The binder, a nanobody, covered a surface of a WYL domain-containing protein from Bacteroidota that ran from a patch of β-strands, across a short loop and along a helical stretch near the C-terminus. That surface mixed aromatic and aliphatic side chains with several charged ones.

Target sequence: MSTTYTPVDQDIMEYLEAEKNSLSTRVFYFGTGTELKEIKGKVTDLERKNSYEYYLKFDSGNEVRIDRIISYNLKPGPAYDEYDAYGLQCLTCQAGYDF

Starting nanobody: QVQLQESGGGLVQPGGSLRLSCAASGRTLFITIASWFRQAPGKEREFVATANFLRDTTFYADSVQGRFTVSRDNAKNTVYLQMNSLKPEDTAVYYCAIGVLEVGKPPPVYWGQGTQVTVSS

Computed backbone of the complex, before any changes:
């Protein structure tokens, strides 16, 4: 897995920022490599760092780089298709199918 | 360990309907994808249907298109296969498989034990 930031579409950034209006947001995201991580809390900000990288900030002080978000409150995040490809590939292999 | 249990199978006449259920026991799962497969005696397992719940997309095998529908009930952590206009060719053991969001390595896939569907006069 690359640590290189991938720009996120403006529409998705707006949806992520709107999570500031939610009481709580559950985020699944990629950590190091393909490891899945989870954070649940109150979203407080969408913060730009390092000229063009964006982070979703929580009231706990925790933050997640948004291009690594798989899902937020079970809505697809910027990395969902990467995650979904693993899921589909696993299912097809176990069933004996090649797609 | 998470186990899936299929139910709703049985004997039905041609043209009838069944709804299969696939329920997880033990704990809450964040299900993202569900697939149904079937296997008739002496044949290879074949794909029936899949649903991606986060993208709200579905895909069906040609042999069941228009007759079968995949759905879920979020509150019950249960996935369904509605089977209408059943034919003798649909006779098989039906298996569900789900992909979930779970902390750790790439997401685990869980399989059910199978439920028999028999379509006969």

Residues are numbered sequentially along each chain, not by an antibody scheme. All structures and binding outcomes here were computed, and none was measured. Each candidate was built on the best design so far, the current lead, and compared with it. Replacements are always in the binder.

## Candidate 1

The first candidate was Ile33→Arg/Leu54→Ile/Lys105→Arg. Ile33 in CDR1 had packed on target Leu91, Leu54 in CDR2 on target Leu74 and Tyr80, and Lys105 in CDR3 had grazed target Thr34. Placed in the starting design, the set shifted predicted binding favorably and became the current lead.

Arg33 formed a salt bridge with target Asp84 and lay against Leu88. Ile54 added target Pro76 to the old contacts, while Arg105 found no steady partner. The new charge pair was a plausible source of the gain, though no replacement was tested alone.

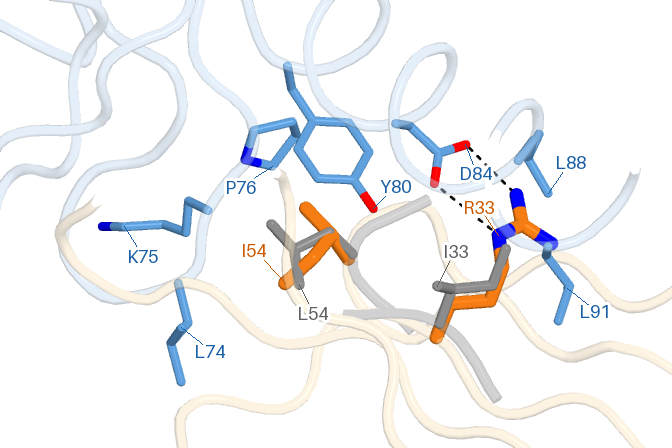
Leu54→Ile and Ile33→Arg near target Leu74, Tyr80, Asp84 and Leu88, with old side chains gray, new ones orange and target residues blue. The close-ups each come from a single predicted structure, whose polar contacts are dashed; a bond that most other predictions lack is treated as absent in the text.

## Candidate 2

In Thr32→Trp/Arg55→Lys/Val103→Phe, Thr32 had rested on target Tyr80 and Tyr83, and Val103 on target Glu38. Arg55 had packed on target Pro76 and Tyr80 and paired with Asp81. This binder was predicted to bind far more weakly than the current lead.

With no reliable pose, its contacts could not be read. The aromatic rings may have been too bulky, or lysine a poor substitute for arginine's flat, charged tip.

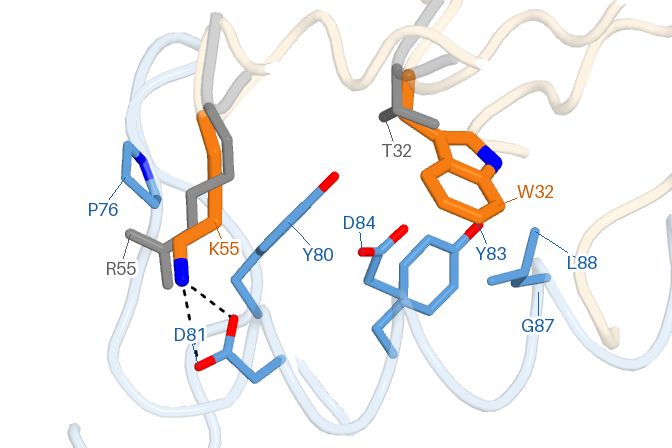
Thr32→Trp and Arg55→Lys beside target Pro76, Tyr80, Asp81 and Tyr83.

## Candidate 3

Next came Phe30→Met/Leu101→Tyr/Gly104→Gln. Phe30 had covered target Arg26, Phe28 and Leu74, Leu101 had touched target Phe28 and Tyr83, and Gly104 had hydrogen-bonded to target Leu36, backbone to backbone. With these replacements, the complex was expected to form much less readily.

The binder could not be placed with confidence. Glycine permits backbone shapes that other residues resist, so losing it may have disturbed CDR3, but the other changes were also suspects.

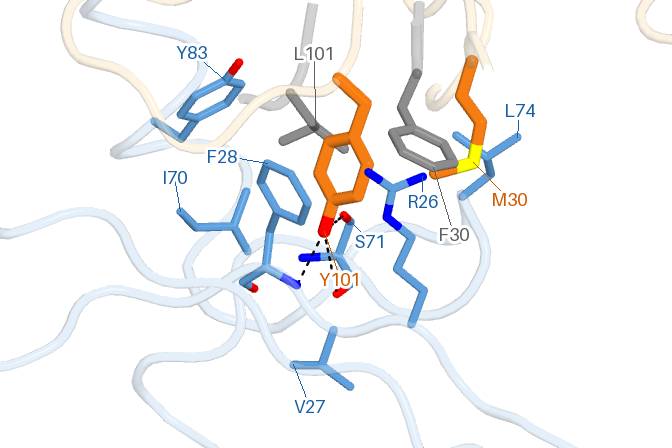
Leu101→Tyr and Phe30→Met among target Arg26, Phe28, Leu74 and Tyr83.

## Candidate 4

Asn52→Ser/Leu101→Asn/Glu102→Phe changed CDR2 and CDR3. Asn52 had hydrogen-bonded to target Tyr80 and Asp84, Leu101 had packed on target Phe28 and Tyr83, and Glu102 had brushed target Phe28 and Leu36. According to the structural model, binding decreased sharply.

No dependable arrangement emerged. Serine may have been too short for asparagine's partners, and a polar amide at 101 probably suited the aromatic neighbors poorly.

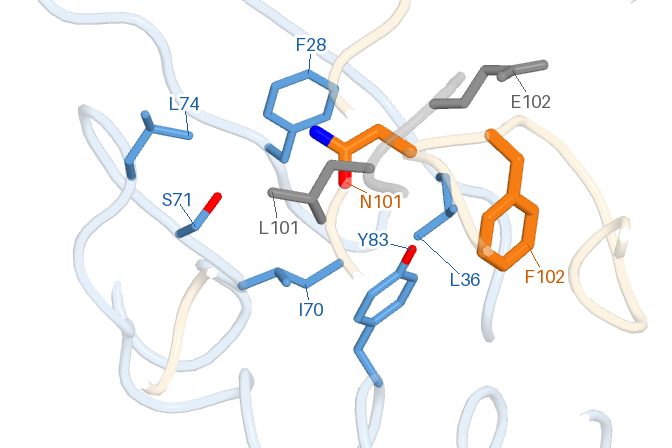
Leu101→Asn and Glu102→Phe near target Phe28, Leu36, Ile70 and Tyr83.

## Candidate 5

Gly99→Met/Leu101→Val/Pro107→Trp lay entirely in CDR3. Gly99 had had no steady contact, Leu101 had met target Phe28 and Tyr83, and Pro107 had sat on target Tyr83 and Tyr86. Predicted affinity, with the current lead as reference, decreased.

Yet Met99 reached target Tyr83, Gly87 and Leu88, Val101 kept leucine's partners, and Trp107 packed on target Tyr86, Cys90 and Gln94. These contacts did not explain the loss. Giving up glycine and proline may have altered the loop's preferred shape.

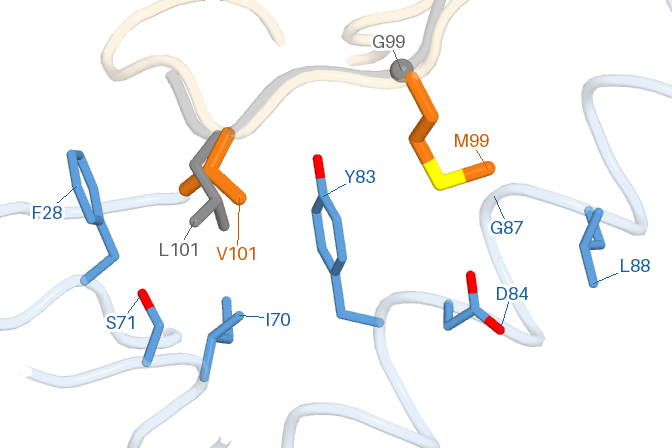
Leu101→Val and Gly99→Met near target Phe28, Tyr83, Gly87 and Leu88.

## Candidate 6

Arg33→Leu/Asn52→Tyr/Val100→Ile involved the binder's polar links to target Asp84, from Arg33 and Asn52. Val100 had bonded through its backbone to target Tyr83. For this variant, computed affinity fell far below the current lead's.

Leu33 packed on target Gly87, and Tyr52 leaned on Asp84 without hydrogen bonding. Ile100 kept the backbone bond, but binder Thr32 lost its packing on target Tyr80. Covering a carboxylate while removing its polar partners was probably costly.

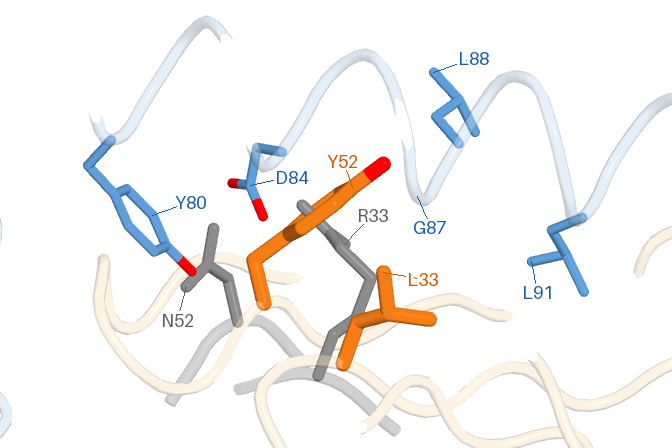
Arg33→Leu and Asn52→Tyr around target Tyr80, Asp84 and Gly87.

## Candidate 7

Thr32→Val/Asn52→Phe/Gly104→Tyr replaced two residues that had touched target Tyr80, along with the glycine bonded to target Leu36. In the current lead, this combination shifted predicted binding very unfavorably.

The model settled on no convincing pose. Phenylalanine could not have supplied Asn52's side-chain hydrogen bonds, although the loss of threonine's hydroxyl or of glycine may also have mattered.

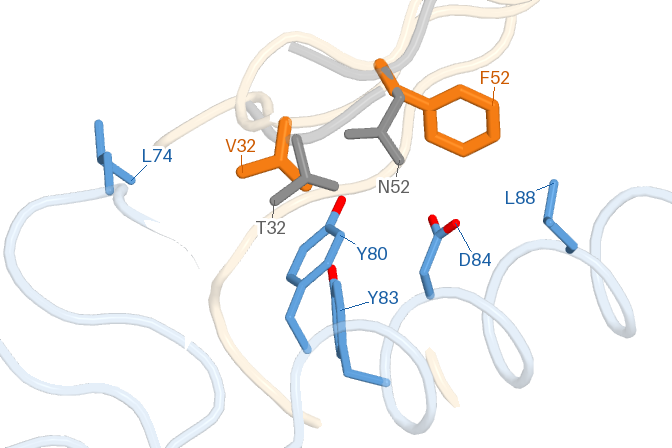
Asn52→Phe and Thr32→Val, laid onto the earlier design's pose, near target Tyr80, Tyr83 and Asp84.

## Candidate 8

Before Asn52→Val/Val100→Arg/Arg105→Lys, Asn52 had bonded to target Tyr80 and Asp84, Val100's backbone to target Tyr83, and Arg105 had had no stable contact. This binder was modelled to bind more weakly than the current lead.

Val52 only skimmed target Tyr80, Arg100 preserved the backbone bond, and Lys105 stayed unengaged. The missing hydrogen bonds at 52 seemed the likeliest cause.

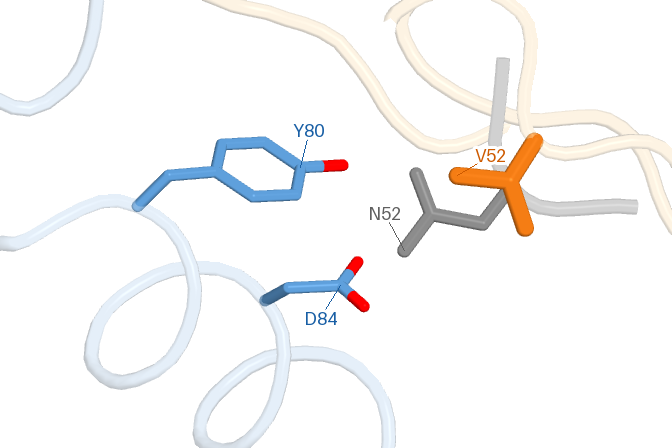
Asn52→Val beside target Tyr80 and Asp84.

## Candidate 9

Phe30→Ile stood alone, at the CDR1 position that had packed on target Arg26, Phe28 and Leu74. The complex was predicted to form more readily, and this became the current lead.

Ile30 stayed on target Phe28 and Leu74. Elsewhere, binder Thr32 gained a hydrogen bond to target Tyr83, Ile54 reached target Lys75, and Val109 reached target Gly87. A more compact hydrophobic side chain apparently let the rest of the binder seat better.

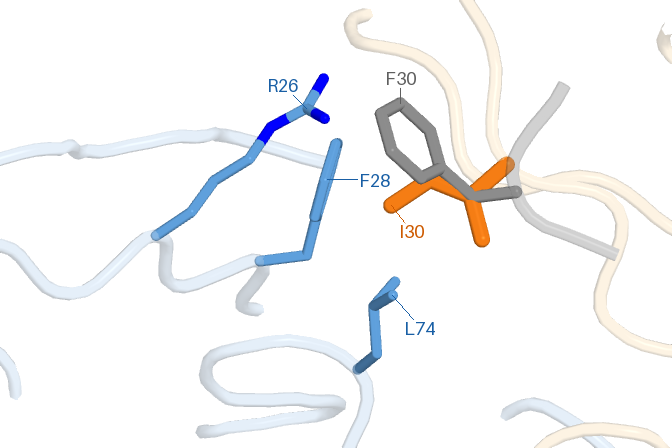
Phe30→Ile next to target Arg26, Phe28 and Leu74.

## Candidate 10

Arg55→Ser changed the CDR2 residue that had lain on target Pro76 and Tyr80 and formed a salt bridge with Asp81. According to the model, it greatly decreased binding.

Ser55 held no steady contact, and binder Val109 came away from target Cys90. This single replacement tied the loss to position 55, where arginine probably contributed both its charge and the packing of its long side chain.

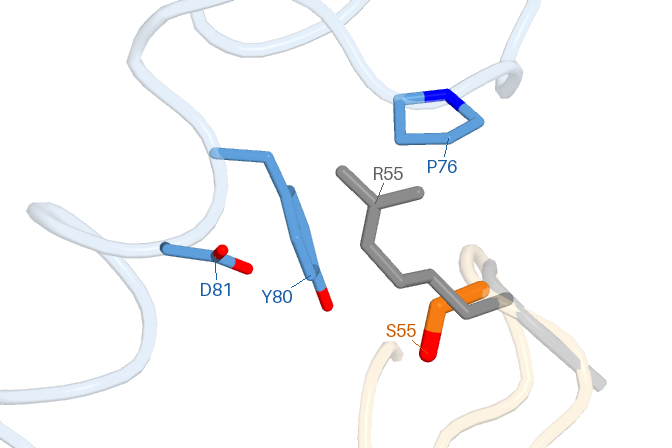
Arg55→Ser beside target Pro76, Tyr80 and Asp81.

## Candidate 11

Glu102→Lys reversed the charge of a CDR3 residue that had only brushed target Phe28 and Leu36. Predicted affinity was roughly maintained, and the current lead stayed unchanged.

Lys102 made the same glancing contacts. With no charged partner engaged, the sign of the charge seemed to matter little.

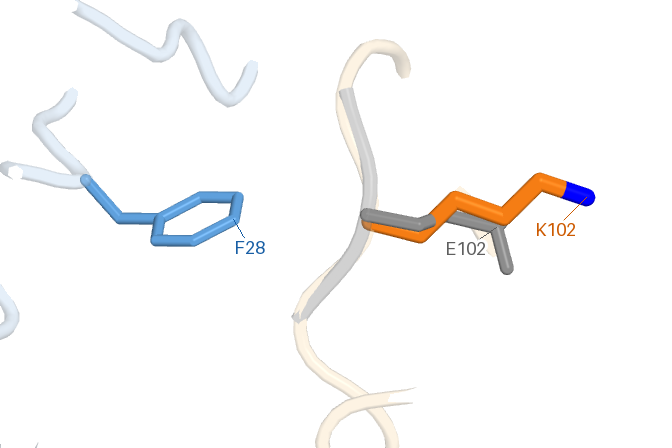
Glu102→Lys near target Phe28.

## Candidate 12

In Ile30→Ala/Gly104→Leu/Pro108→Lys, Ile30 had packed on target Phe28 and Leu74, Gly104 had bonded to target Leu36, and Pro108 had lightly touched target Tyr86, Gly87 and Cys90. Computed affinity relative to the current lead fell steeply.

The pose was too uncertain to interpret. Alanine may have left the hydrophobic patch underfilled, while the other replacements could have reshaped CDR3.

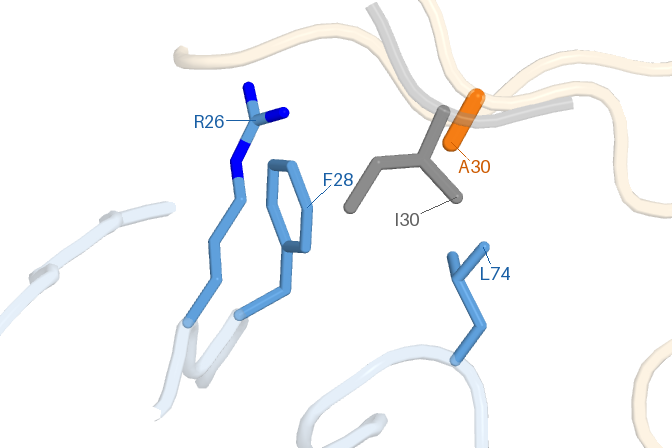
Ile30→Ala by target Arg26, Phe28 and Leu74.

## Candidate 13

Arg33→Lys/Arg55→His/Gly104→Tyr exchanged the arginines paired with target Asp84 and Asp81, plus the glycine opposite target Leu36. Together they moved predicted binding far in the unfavorable direction.

No trustworthy complex resulted. Histidine is shorter than arginine and mostly neutral, so a cost at 55 would fit the serine result, but its share could not be separated.

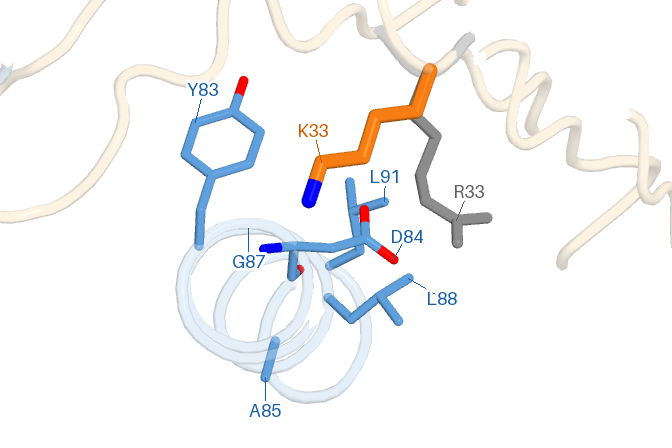
Arg33→Lys, laid onto the earlier design's pose, near target Asp84, Leu88 and Leu91.

## Candidate 14

Ile30→Thr/Arg33→Lys/Val100→Tyr followed. Ile30 had sat on target Phe28 and Leu74, Arg33 had engaged target Asp84 and Leu88, and Val100's backbone had bonded to target Tyr83. This binder was expected to bind much more weakly than the current lead.

Thr30 merely grazed target Arg26 and Leu74. Lys33 kept the salt bridge but not the Leu88 packing, Tyr100 kept the backbone bond, and binder Asn52 lost its bond to target Asp84. Retaining the positive charge at 33 was apparently not enough to offset these losses.

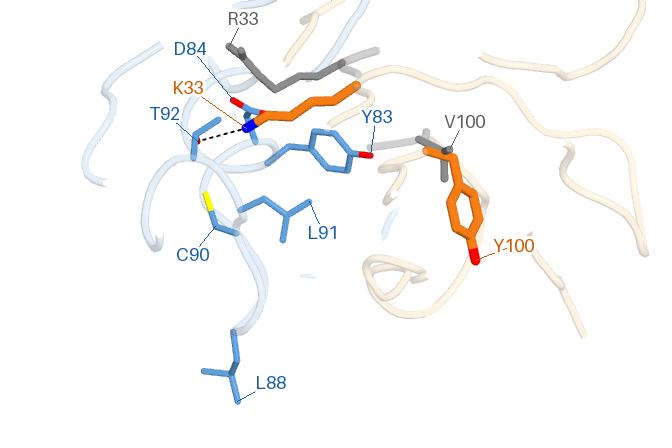
Arg33→Lys and Val100→Tyr near target Tyr83, Asp84 and Leu88.

## Candidate 15

In Leu29→Phe/Gly99→Ser/Val100→Leu, Leu29 had had no steady partner, Gly99 had skimmed target Tyr83, and Val100 had bonded to that tyrosine through its backbone. The modelled complex formed more readily, making this the current lead.

Phe29 brushed target Arg26, Ser99 lightly touched target Tyr83 and Gly87, and Leu100 retained the backbone bond. Such small contact changes did not account for the gain. Better-supported loop shapes were one possibility.

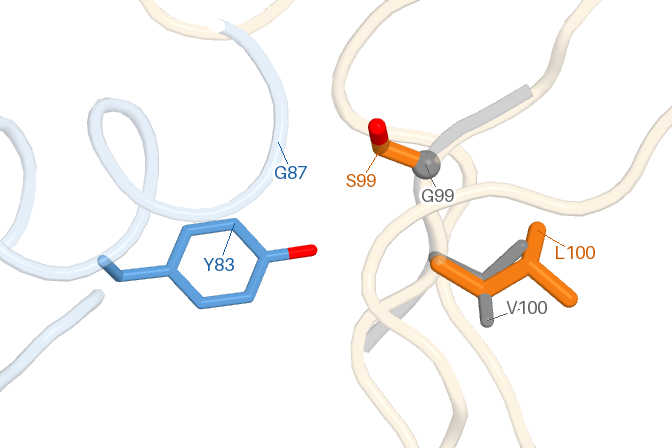
Val100→Leu and Gly99→Ser beside target Tyr83 and Gly87.

## Candidate 16

With Thr32→Arg/Arg33→Asn/Phe59→Asn, the old threonine had packed on target Tyr80 and hydrogen-bonded to Tyr83. Arg33 had paired with target Asp84, and Phe59 in CDR2 had rested on target Tyr97. The structural model indicated a large decrease in binding.

It offered no confident placement. Crowding at 32, the loss of charge at 33 and the missing ring at 59 could each have contributed.

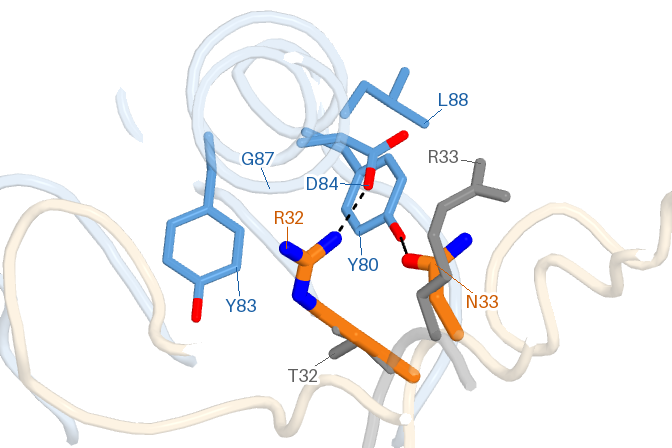
Thr32→Arg and Arg33→Asn near target Tyr80, Tyr83 and Asp84.

## Candidate 17

Ile30→Arg was made alone. In the current lead, Ile30 had packed on target Arg26, Phe28 and Leu74. Predicted affinity decreased against that reference.

Arg30 still touched target Leu74 but brought its positive charge close to target Arg26. Binder Leu101 also lost target Ile70, and Pro106 lost target Leu36. Repulsion and poorer hydrophobic packing were the likely reasons.

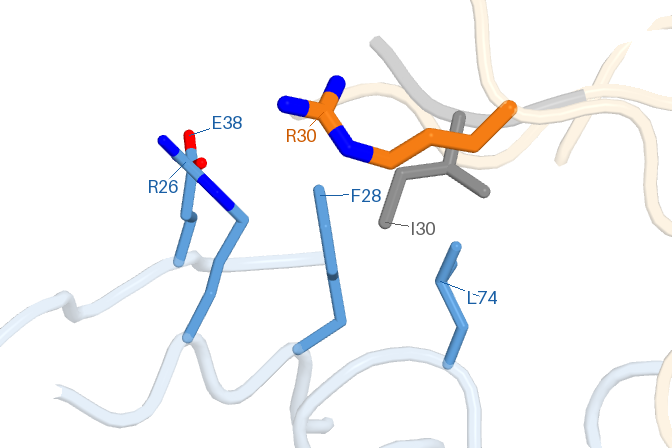
Ile30→Arg near target Arg26, Phe28, Glu38 and Leu74.

## Candidate 18

Before Phe59→Arg/Leu100→Phe/Gly104→Ser, Phe59 had packed on target Tyr97, while the backbones of Leu100 and Gly104 had bonded to target Tyr83 and Leu36 respectively. This variant's computed affinity fell far below the current lead's.

Arg59 only grazed target Phe99, and Phe100 kept its bond. Ser104 lost the backbone pairing, and binder Thr32 lost its Tyr80 packing and Tyr83 hydrogen bond. Even a small side chain at 104 may have been disruptive, though it was not tested alone.

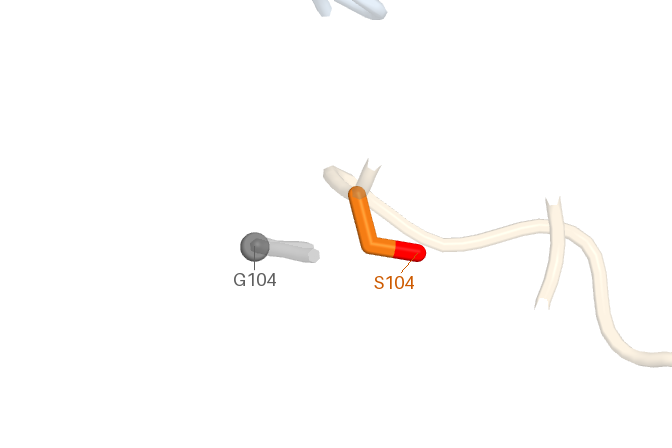
Gly104→Ser, with the old binder laid onto the new pose and no target residue close enough to be drawn.

## Final design

Candidate 15 was the best overall, with a confidently modelled interface and far better predicted binding than the start. It carried Leu29→Phe/Phe30→Ile/Ile33→Arg/Leu54→Ile/Gly99→Ser/Val100→Leu/Lys105→Arg.

Final sequence: QVQLQESGGGLVQPGGSLRLSCAASGRTFIITRASWFRQAPGKEREFVATANFIRDTTFYADSVQGRFTVSRDNAKNTVYLQMNSLKPEDTAVYYCAISLLEVGRPPPVYWGQGTQVTVSS

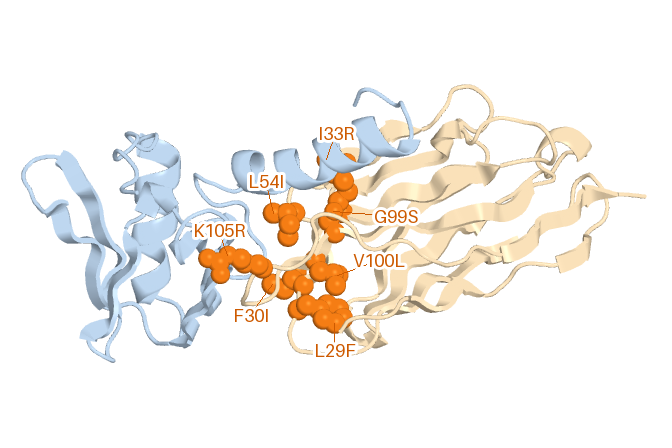
The whole final complex, with the target pale blue, the binder pale orange and side chains that differ from the start as orange spheres.

## What the target wanted

The predictions favored a compact hydrophobic residue at binder position 30, with isoleucine against target Phe28 and Leu74, and arginine at 55 to cover target Tyr80 and pair with Asp81. Single replacements supported both choices.

Combined replacements suggested keeping Arg33 and Asn52 as polar partners for target Asp84, and small, hydroxyl-bearing Thr32 against target Tyr80 and Tyr83. They also favored Leu101 against target Phe28 and Tyr83, and Gly104 for backbone pairing with target Leu36. Position 100 kept its backbone bond with varied side chains, and 102 tolerated either charge. Binder Ile54 packed on the target's Leu74–Pro76 loop, while Phe37, Phe47, Phe59, Val109 and Trp111 covered the region from target Gly87 to Phe99, though most of these were never varied.

The predictions argued against a positive charge at 30 beside target Arg26 and a short side chain at 55. Less directly, they argued against bulk at 32, stripping target Asp84 of its polar partners, and replacing Gly104.